# Designing a nanobody against YdfH

The target is the putative HTH-type transcriptional regulator YdfH from Actinomycetes.

Target sequence: MRIPAHAVCTAIRDDIVSGFFGPGGRLTEEVLARRYGVSRVPVREALRTLESEGFVTTRRHAGACVAEPTAQEAADLLELRMLLEPLAASRAARRRTEAHLKVLRGLVRLGRERARKAQGEDLRALGGWFHETLAQASGSPGLIALLTQTRHKIAWMYVVEAPARPVDSWAEHAAIVDAVARGDAERAAALTAQHAERAAAAHRPRVRTSQPAVHTASGRH

Starting nanobody: DVQLVESGGGLVQAGGSLRLSCAASGFTLSDGKTYWGRQAPGKGREWVSGIRGDDDDTYYASSVKGRFTISRDNAKNTLYLQMNNLKPEDTALYYCATVKKSPLAPDYYVKYWGQGTQVTVSS

A model of the two together, with the target as the first chain:
Amino acid sequence: MRIPAHAVCTAIRDDIVSGFFGPGGRLTEEVLARRYGVSRVPVREALRTLESEGFVTTRRHAGACVAEPTAQEAADLLELRMLLEPLAASRAARRRTEAHLKVLRGLVRLGRERARKAQGEDLRALGGWFHETLAQASGSPGLIALLTQTRHKIAWMYVVEAPARPVDSWAEHAAIVDAVARGDAERAAALTAQHAERAAAAHRPRVRTSQPAVHTASGRH
Amino acid sequence: DVQLVESGGGLVQAGGSLRLSCAASGFTLSDGKTYWGRQAPGKGREWVSGIRGDDDDTYYASSVKGRFTISRDNAKNTLYLQMNNLKPEDTALYYCATVKKSPLAPDYYVKYWGQGTQVTVSS
Repeated sequence: MRIPAHAVCTAIRDDIVSGFFGPGGRLTEEVLARRYGVSRVPVREALRTLESEGFVTTRRHAGACVAEPTAQEAADLLELRMLLEPLAASRAARRRTEAHLKVLRGLVRLGRERARKAQGEDLRALGGWFHETLAQASGSPGLIALLTQTRHKIAWMYVVEAPARPVDSWAEHAAIVDAVARGDAERAAALTAQHAERAAAAHRPRVRTSQPAVHTASGRH
Repeated sequence: DVQLVESGGGLVQAGGSLRLSCAASGFTLSDGKTYWGRQAPGKGREWVSGIRGDDDDTYYASSVKGRFTISRDNAKNTLYLQMNNLKPEDTALYYCATVKKSPLAPDYYVKYWGQGTQVTVSS
């Protein structure tokens, strides 16, 4: 594979999140430079960035490896998201523009249409776009940055099962947008907290845990 | 919709070989990244091996390197795992997975898993 040096960090991150490089896998500068067709300097820089983001762990005598998040670390990030998303919705109710509302309403309309047609792949992408737009509508750069980082890490740490109840989810999105449109900060936060709690219940850890295996019969079909 | 169906598991003696298959529908394996994982009874999921769609580059967990080989047949849209010199600790439910990056939402990934196929290695 051959890529521009400035794209190396993103390429390595994508290979980690996709599972091409699995947890605990060794990430040596020489091997990565050869795999991406670049020199070792941009690889070393990328590994440093990925370490600061928590995707890579560096050991003094063993070099860089893909990080191995614990079940507790993954659960902590879900809890963090459940605290931050209601805050973002509350602030969006006070700070959103008509442009934000137009996008949110369009996403709800499209999501409801796709849910009726059982087009599950599009629903996950639209859900991501909805939550990103809601975060942007908060008008809080610090909150936006924290939510983006948290969402990226959760996507790496968890697998969300195929949609079980997509119609219910988009009805919840619609209610959140209605509260935001009316400027009802308290209701927007409460509805978003309920939505986030149900979404967290659908997450399964991607990484090994010491806990007994949870029954996953819904993951068969 | 994306579907992954594993097959080829079974009971085998230590030192034996098995070949697992993962038939994909609803997406093209050469367009994405796919991997094999496994889950032993009472344990968490463990990553085994990955393959990239665009250049067929492969990567392996240290516990299986040299014994397992991941491959793909683009004409059949099927992922394989050749497992040689099997050991009792390789006993697990083996599953394939793929991740699609959404064109609609930057940095949003959708992950799909198969049901798995059981491999049991007797001593």

The structures and binding effects described here may be plausible, but all are computed rather than measured.

## 1. D55N and D57R

Problem: Binder Asp55 grazes target Met1, while binder Asp57 rests on target Phe20 and forms a salt bridge with target Arg35. What do D55N and D57R do?

Solution: Predicted binding is greatly reduced, and the starting design stays. The mutant has no reliable modelled pose. Arginine at position 57 probably repels target Arg35, though D55N may contribute.

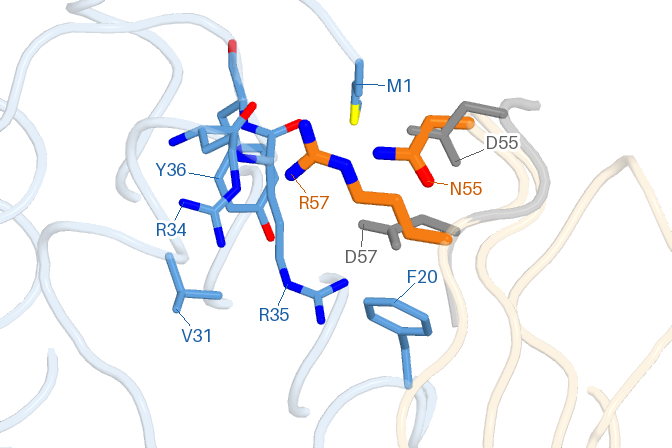
D57R and D55N overlaid on the earlier pose, with old side chains gray, new ones orange and target residues, including Met1, Phe20 and Arg35, blue. Throughout, dashed lines are the polar contacts of just the one model drawn; a bond that most other predictions lack is treated as absent in the text.

## 2. D57I and V99T

Problem: D57I replaces the binder's partner for target Arg35 and Phe20, and V99T changes a valine lying against target Ser18. How does this mutant compare?

Solution: It is a poorer predicted binder and is dropped. Its placement is uncertain, but losing the salt bridge is a plausible cause, since isoleucine cannot pair with a charge. The threonine's role is unresolved.

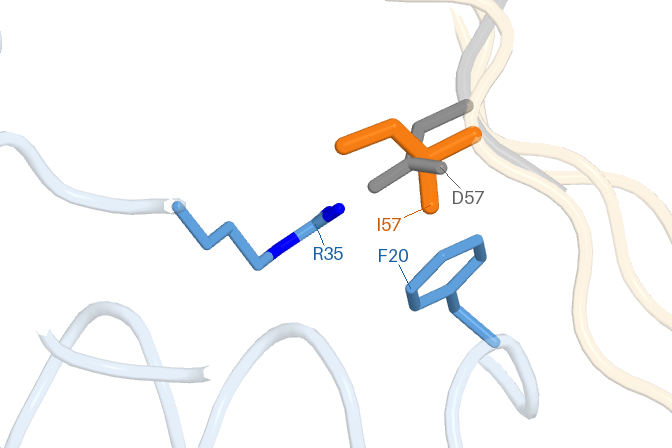
D57I beside target Phe20 and Arg35.

## 3. D54S, V99A, K100R and D107G

Problem: Binder Asp54 and Asp107 only brush target Met1 and His152, respectively. Binder Val99 touches target Ser18, and binder Lys100 pairs with target Glu121. What follows from substituting all four?

Solution: Predicted binding is improved, making this the best design so far. Binder Ala99 and Arg100 keep the same partners, while Ser54 and Gly107 make no lasting contact. The pose shifts, adding packing of binder Arg52 on target Asp15 and binder Tyr59 on target Arg35. This reseating may explain the gain, but no single substitution can be credited.

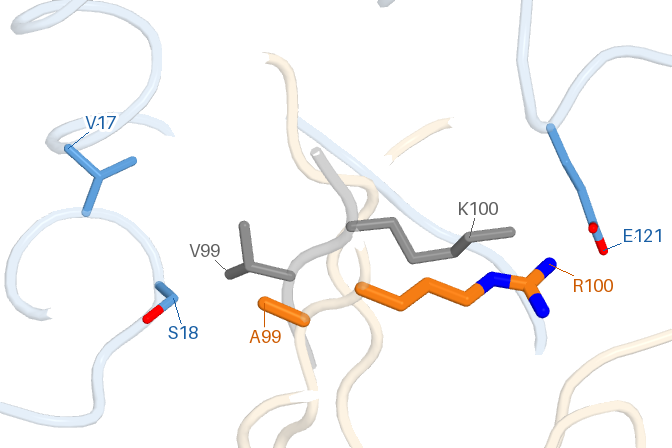
K100R and V99A with target Val17, Ser18 and Glu121.

## 4. G50K and R52Y

Problem: In the binder's CDR2, Gly50 skims target Phe20. Binder Arg52 lies against target Met1, Asp15 and Phe20, forming a salt bridge with the aspartate. What happens with G50K and R52Y?

Solution: The pair is computed to be strongly unfavorable, so mutant 3 stands. No dependable pose emerges. Tyrosine lacks the charge to pair with target Asp15, and lysine may crowd the space beside target Phe20.

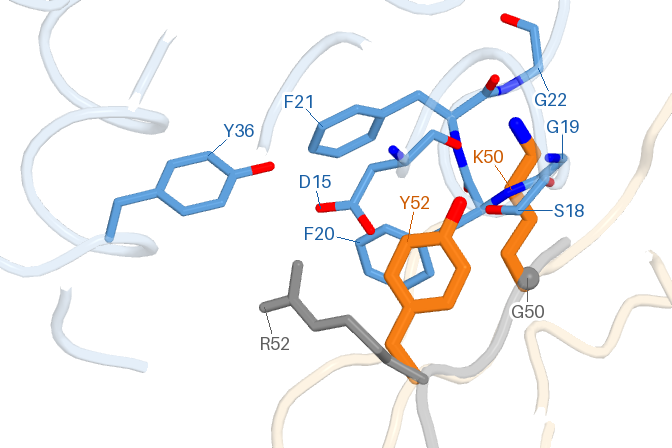
R52Y and G50K overlaid on the earlier pose, near target Asp15 and Phe20.

## 5. R52H and Y59I

Problem: R52H replaces the arginine paired with target Asp15. Y59I replaces a tyrosine that contacts target Phe20, Phe21, Gly25 and Arg35 and hydrogen-bonds to the target's Arg26 backbone. What is the effect?

Solution: Predicted binding is sharply reduced, and neither substitution is kept. Binder His52 touches target Phe20 and Arg35, and binder Ile59 retains both phenylalanines. The salt bridge and backbone hydrogen bond disappear, suggesting that packing alone is insufficient here.

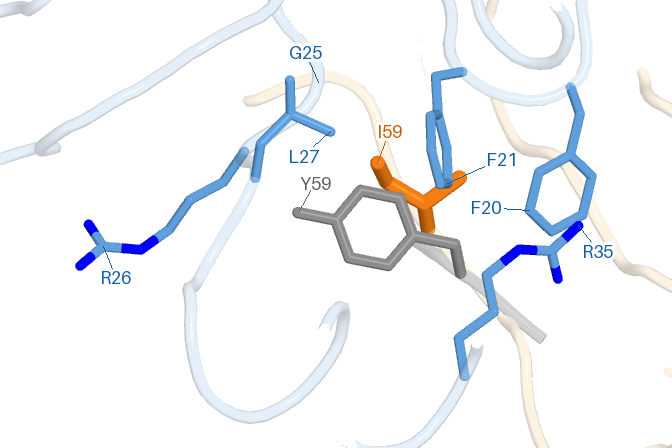
Y59I among target Phe20, Phe21, Gly25, Arg26 and Arg35.

## 6. R52W and Y108V

Problem: Binder Arg52 pairs with target Asp15. Binder Tyr108 contacts target Ala125, Gly128 and Arg151, hydrogen-bonding to the glycine's backbone. How do R52W and Y108V fare?

Solution: This is a much poorer predicted binder and is set aside. It cannot be placed with confidence. Bulky, neutral tryptophan probably suits the acidic partner badly, and the short valine may give up packing.

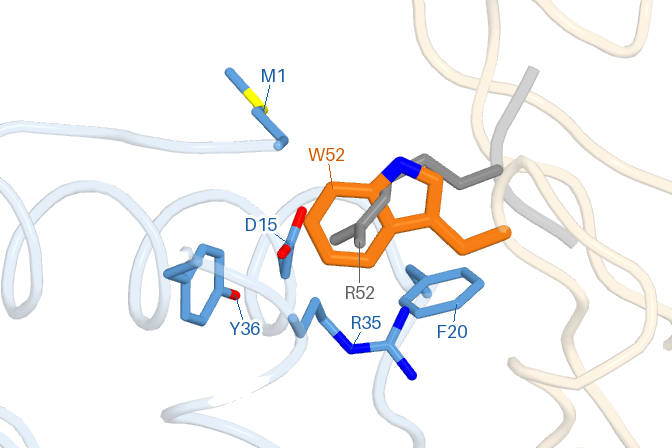
R52W near target Met1, Asp15 and Phe20.

## 7. R100Y and Y108R

Problem: Binder Arg100 forms a salt bridge with target Glu121, and binder Tyr108 sits against target Ala125, Gly128 and Arg151. What if they trade side chains?

Solution: Predicted binding is essentially unchanged, and mutant 3 remains the best design so far. Binder Tyr100 has no stable contact, and binder Arg108 keeps only packing on target Gly128. Binder Lys111 gains a backbone hydrogen bond to target Arg124 and escapes the like charge of target Arg206, possibly offsetting the losses.

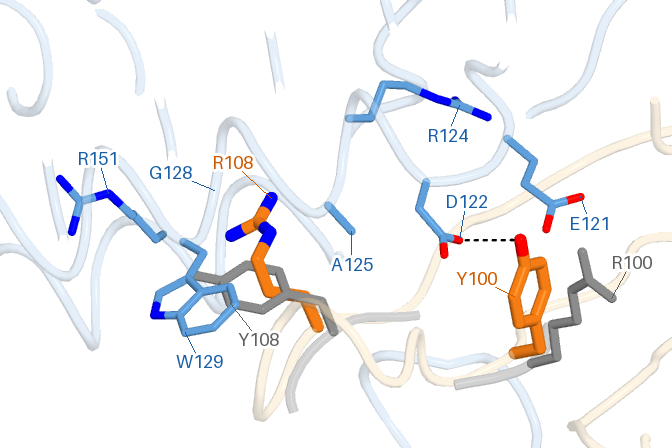
Y108R and R100Y with target Glu121, Ala125, Gly128 and Arg151.

## 8. L104M, A105Y, Y108S and Y112L

Problem: In the binder's CDR3, Leu104 touches target Arg114 and Asp122, and Ala105 touches target Ala125 and Trp129. Binder Tyr108 lies over target Gly128 and its neighbors, and binder Tyr112 meets target Glu121. What does changing all four do?

Solution: The combination is computed to be unfavorable and is discarded. In a shifted pose, binder Met104 adds target Leu126, and binder Tyr105 adds target Gly128 and Glu132. However, binder Ser108 reaches only target Ala125, and binder Leu112 disengages. Losing two aromatic rings may outweigh the new packing.

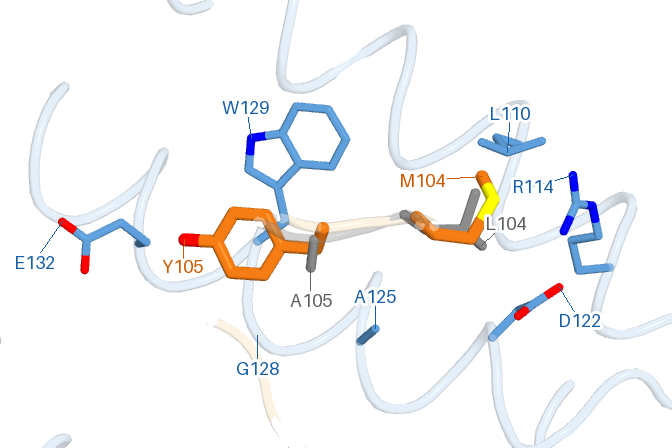
L104M and A105Y near target Arg114, Asp122, Trp129 and Glu132.

## 9. L104F and Y109R

Problem: Binder Leu104 contacts target Arg114 and Asp122, while binder Tyr109 rests on target Asp14 and Ser18. Do L104F and Y109R alter the prediction?

Solution: Predicted binding stays about level, so mutant 3 is retained. Binder Phe104 meets target Asp122, Leu126 and Trp129, and binder Arg109 forms a salt bridge with target Asp14. Binder Ala105, Pro106 and Tyr108 each lose an interaction, so gains and losses along the loop may cancel.

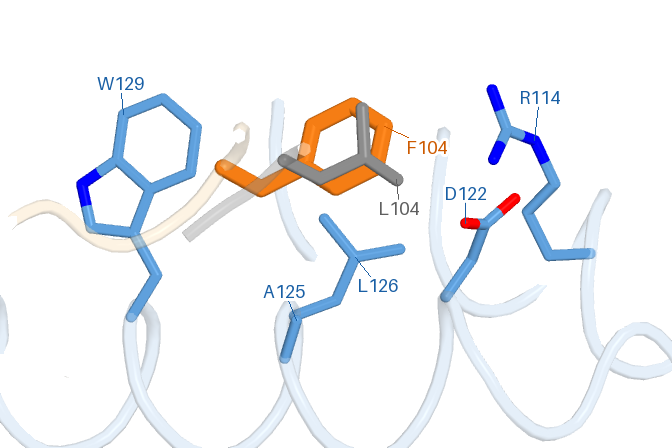
L104F with target Arg114, Asp122, Leu126 and Trp129.

## 10. R52K and Y108L

Problem: R52K changes the arginine contacting target Met1, Asp15 and Phe20. Y108L changes the tyrosine contacting target Ala125, Gly128 and Arg151. What results?

Solution: Predicted binding is reduced, and both substitutions are left behind. Binder Lys52 preserves the salt bridge but loses target Met1, while binder Leu108 scarcely reaches target Gly128 and Arg151. The cost could come from thinner packing at 108, from losing arginine's broad charged group, or both.

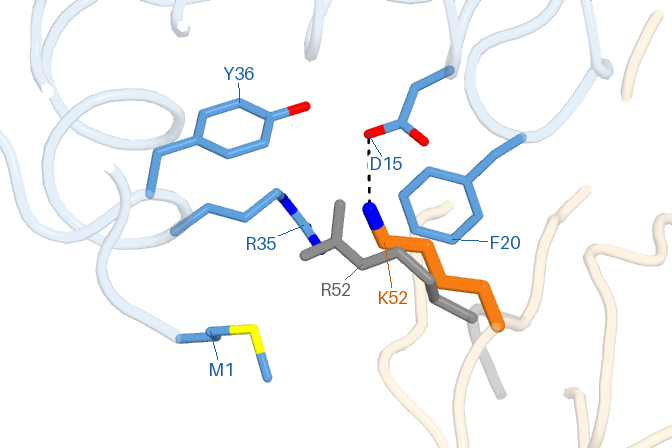
R52K beside target Met1, Asp15 and Phe20.

## 11. D57G, L104P, Y109N and K111N

Problem: On the binder, Asp57 pairs with target Arg35, Leu104 touches target Arg114 and Asp122, and Tyr109 touches target Asp14 and Ser18. Binder Lys111 hydrogen-bonds to the target backbone at Val17 and Ala155. How does replacing them play out?

Solution: The mutant is a far poorer predicted binder and is not kept. Without a trustworthy pose, the cause is uncertain. Glycine cannot make the salt bridge, proline may distort CDR3, and the asparagines may be too short.

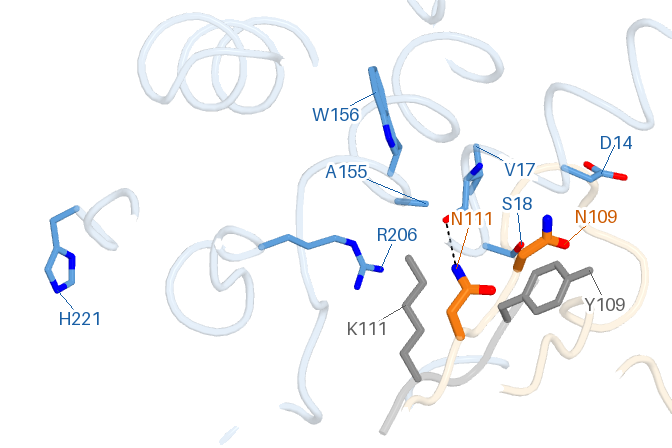
K111N and Y109N near target Asp14, Val17, Ser18 and Ala155.

## 12. L104I, G107D, Y109L and K111R

Problem: Binder Gly107 has no steady partner. Binder Leu104 meets target Arg114 and Asp122, Tyr109 meets target Asp14 and Ser18, and Lys111 bonds to the target backbone near Arg206. What do these substitutions bring?

Solution: They are computed to be roughly neutral, leaving mutant 3 in place. Binder Arg111 keeps the backbone bonds, and binder Ile104 adds target Leu126. Binder Asp107 stays free, and binder Leu109 only grazes target Val17. The preserved bonds and added packing may compensate for lost contacts.

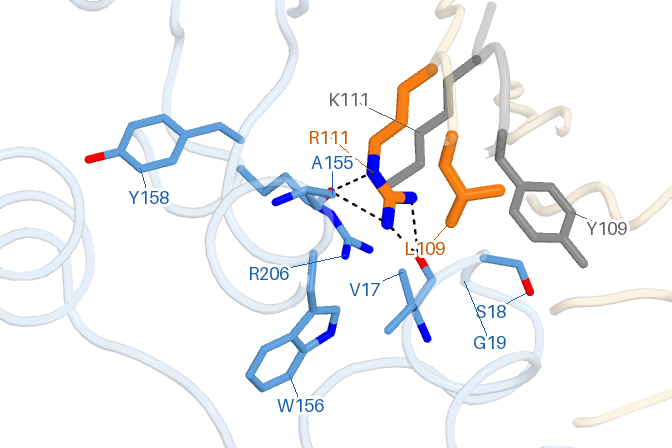
K111R and Y109L with target Val17, Ser18, Ala155 and Arg206.

## 13. K33N and S102F

Problem: In the binder's CDR1, Lys33 forms a salt bridge with target Asp15 and touches target Ser18. Binder Ser102 brushes target Ala125. What do K33N and S102F do?

Solution: The mutant is a better predicted binder and becomes the best design so far. Binder Asn33 hydrogen-bonds to target Asp15 and Ser18 and contacts target Phe20, while binder Phe102 settles on target Ala125. The pose shifts, rearranging CDR3 contacts around target Trp129. Compact hydrogen bonding and added nonpolar surface may both help.

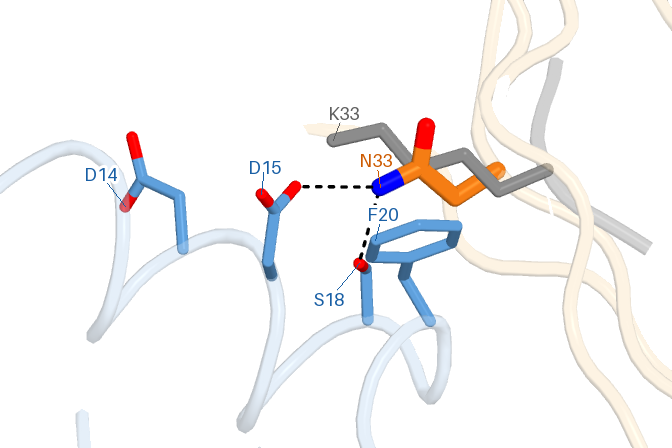
K33N among target Asp14, Asp15, Ser18 and Phe20.

## 14. G26E and Y35H

Problem: Binder Gly26 lightly touches target Glu121. Binder Tyr35 lies on target Gly19 and hydrogen-bonds to target Arg206. How do G26E and Y35H compare?

Solution: Predicted binding is improved, and both are carried forward. Binder Glu26 has no persistent contact, and binder His35 keeps only target Gly19. These contacts do not explain the gain, although a new hydrogen bond from binder Tyr112 to target Glu121 may contribute.

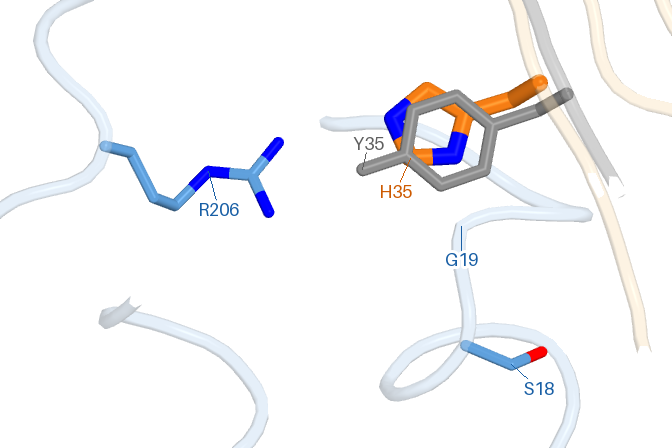
Y35H beside target Ser18, Gly19 and Arg206.

## 15. N33Y and V110L

Problem: Binder Asn33 hydrogen-bonds to target Asp15 and Ser18, and binder Val110 leans on target Arg124. What follows from N33Y and V110L?

Solution: They are computed to be highly unfavorable and are dropped. Binder Tyr33 touches target Ser18 and Phe20 but loses the hydrogen bonds, while binder Leu110 keeps target Arg124 and adds target Glu121. The lost bonds are the likelier cause, though the substitutions are not tested separately.

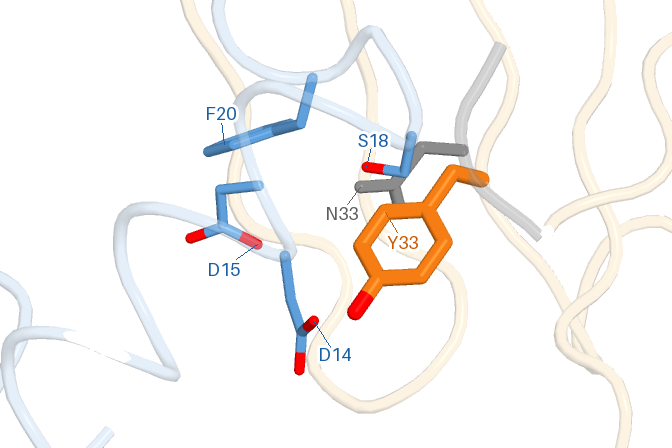
N33Y with target Asp15, Ser18 and Phe20.

## What the predictions favor

The overall best is mutant 14, a far better predicted binder than the start, with a confidently modelled interface. It carries G26E, K33N, Y35H, D54S, V99A, K100R, S102F and D107G.

Final sequence: DVQLVESGGGLVQAGGSLRLSCAASEFTLSDGNTHWGRQAPGKGREWVSGIRGSDDDTYYASSVKGRFTISRDNAKNTLYLQMNNLKPEDTALYYCATARKFPLAPGYYVKYWGQGTQVTVSS

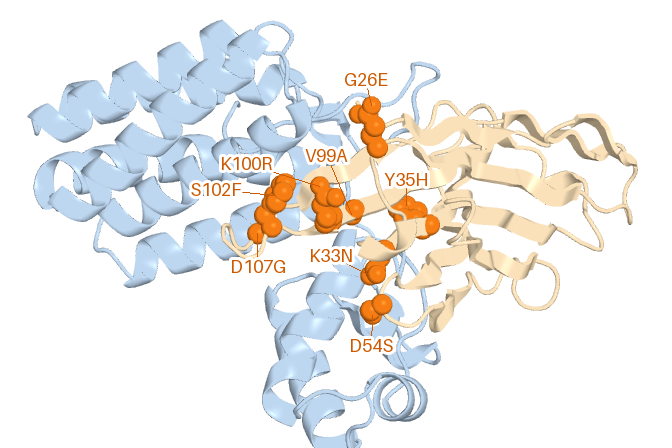
The final complex, with the target pale blue, the binder pale orange and side chains that differ from the start as orange spheres.

Because substitutions always come in groups, preferences at single positions are inferences. Around target Phe20, the predictions favor aromatic packing bordered by matched polar groups. Binder Trp47 and Tyr59 supply rings and hydrogen bonds to the target backbone. Binder Arg52 pairs with target Asp15, binder Asp57 pairs with target Arg35, and the small amide of binder Asn33 bridges target Asp15 and Ser18.

In the binder's CDR3, the favored design lays Phe102 and Tyr108 along the target helix around Ala125 and Gly128. Binder Lys101 and Arg100 meet target Asp14 and Glu121, respectively, and a long, basic side chain at 111 reaches the target backbone. Binder positions 100, 104, 108 and 109 tolerate some alternatives.

The predictions argue against replacing binder Arg52 or Asp57, putting bulk at 33 or 50, or shortening 108 to valine, serine or leucine. Every mutant with one of these changes is a poorer predicted binder.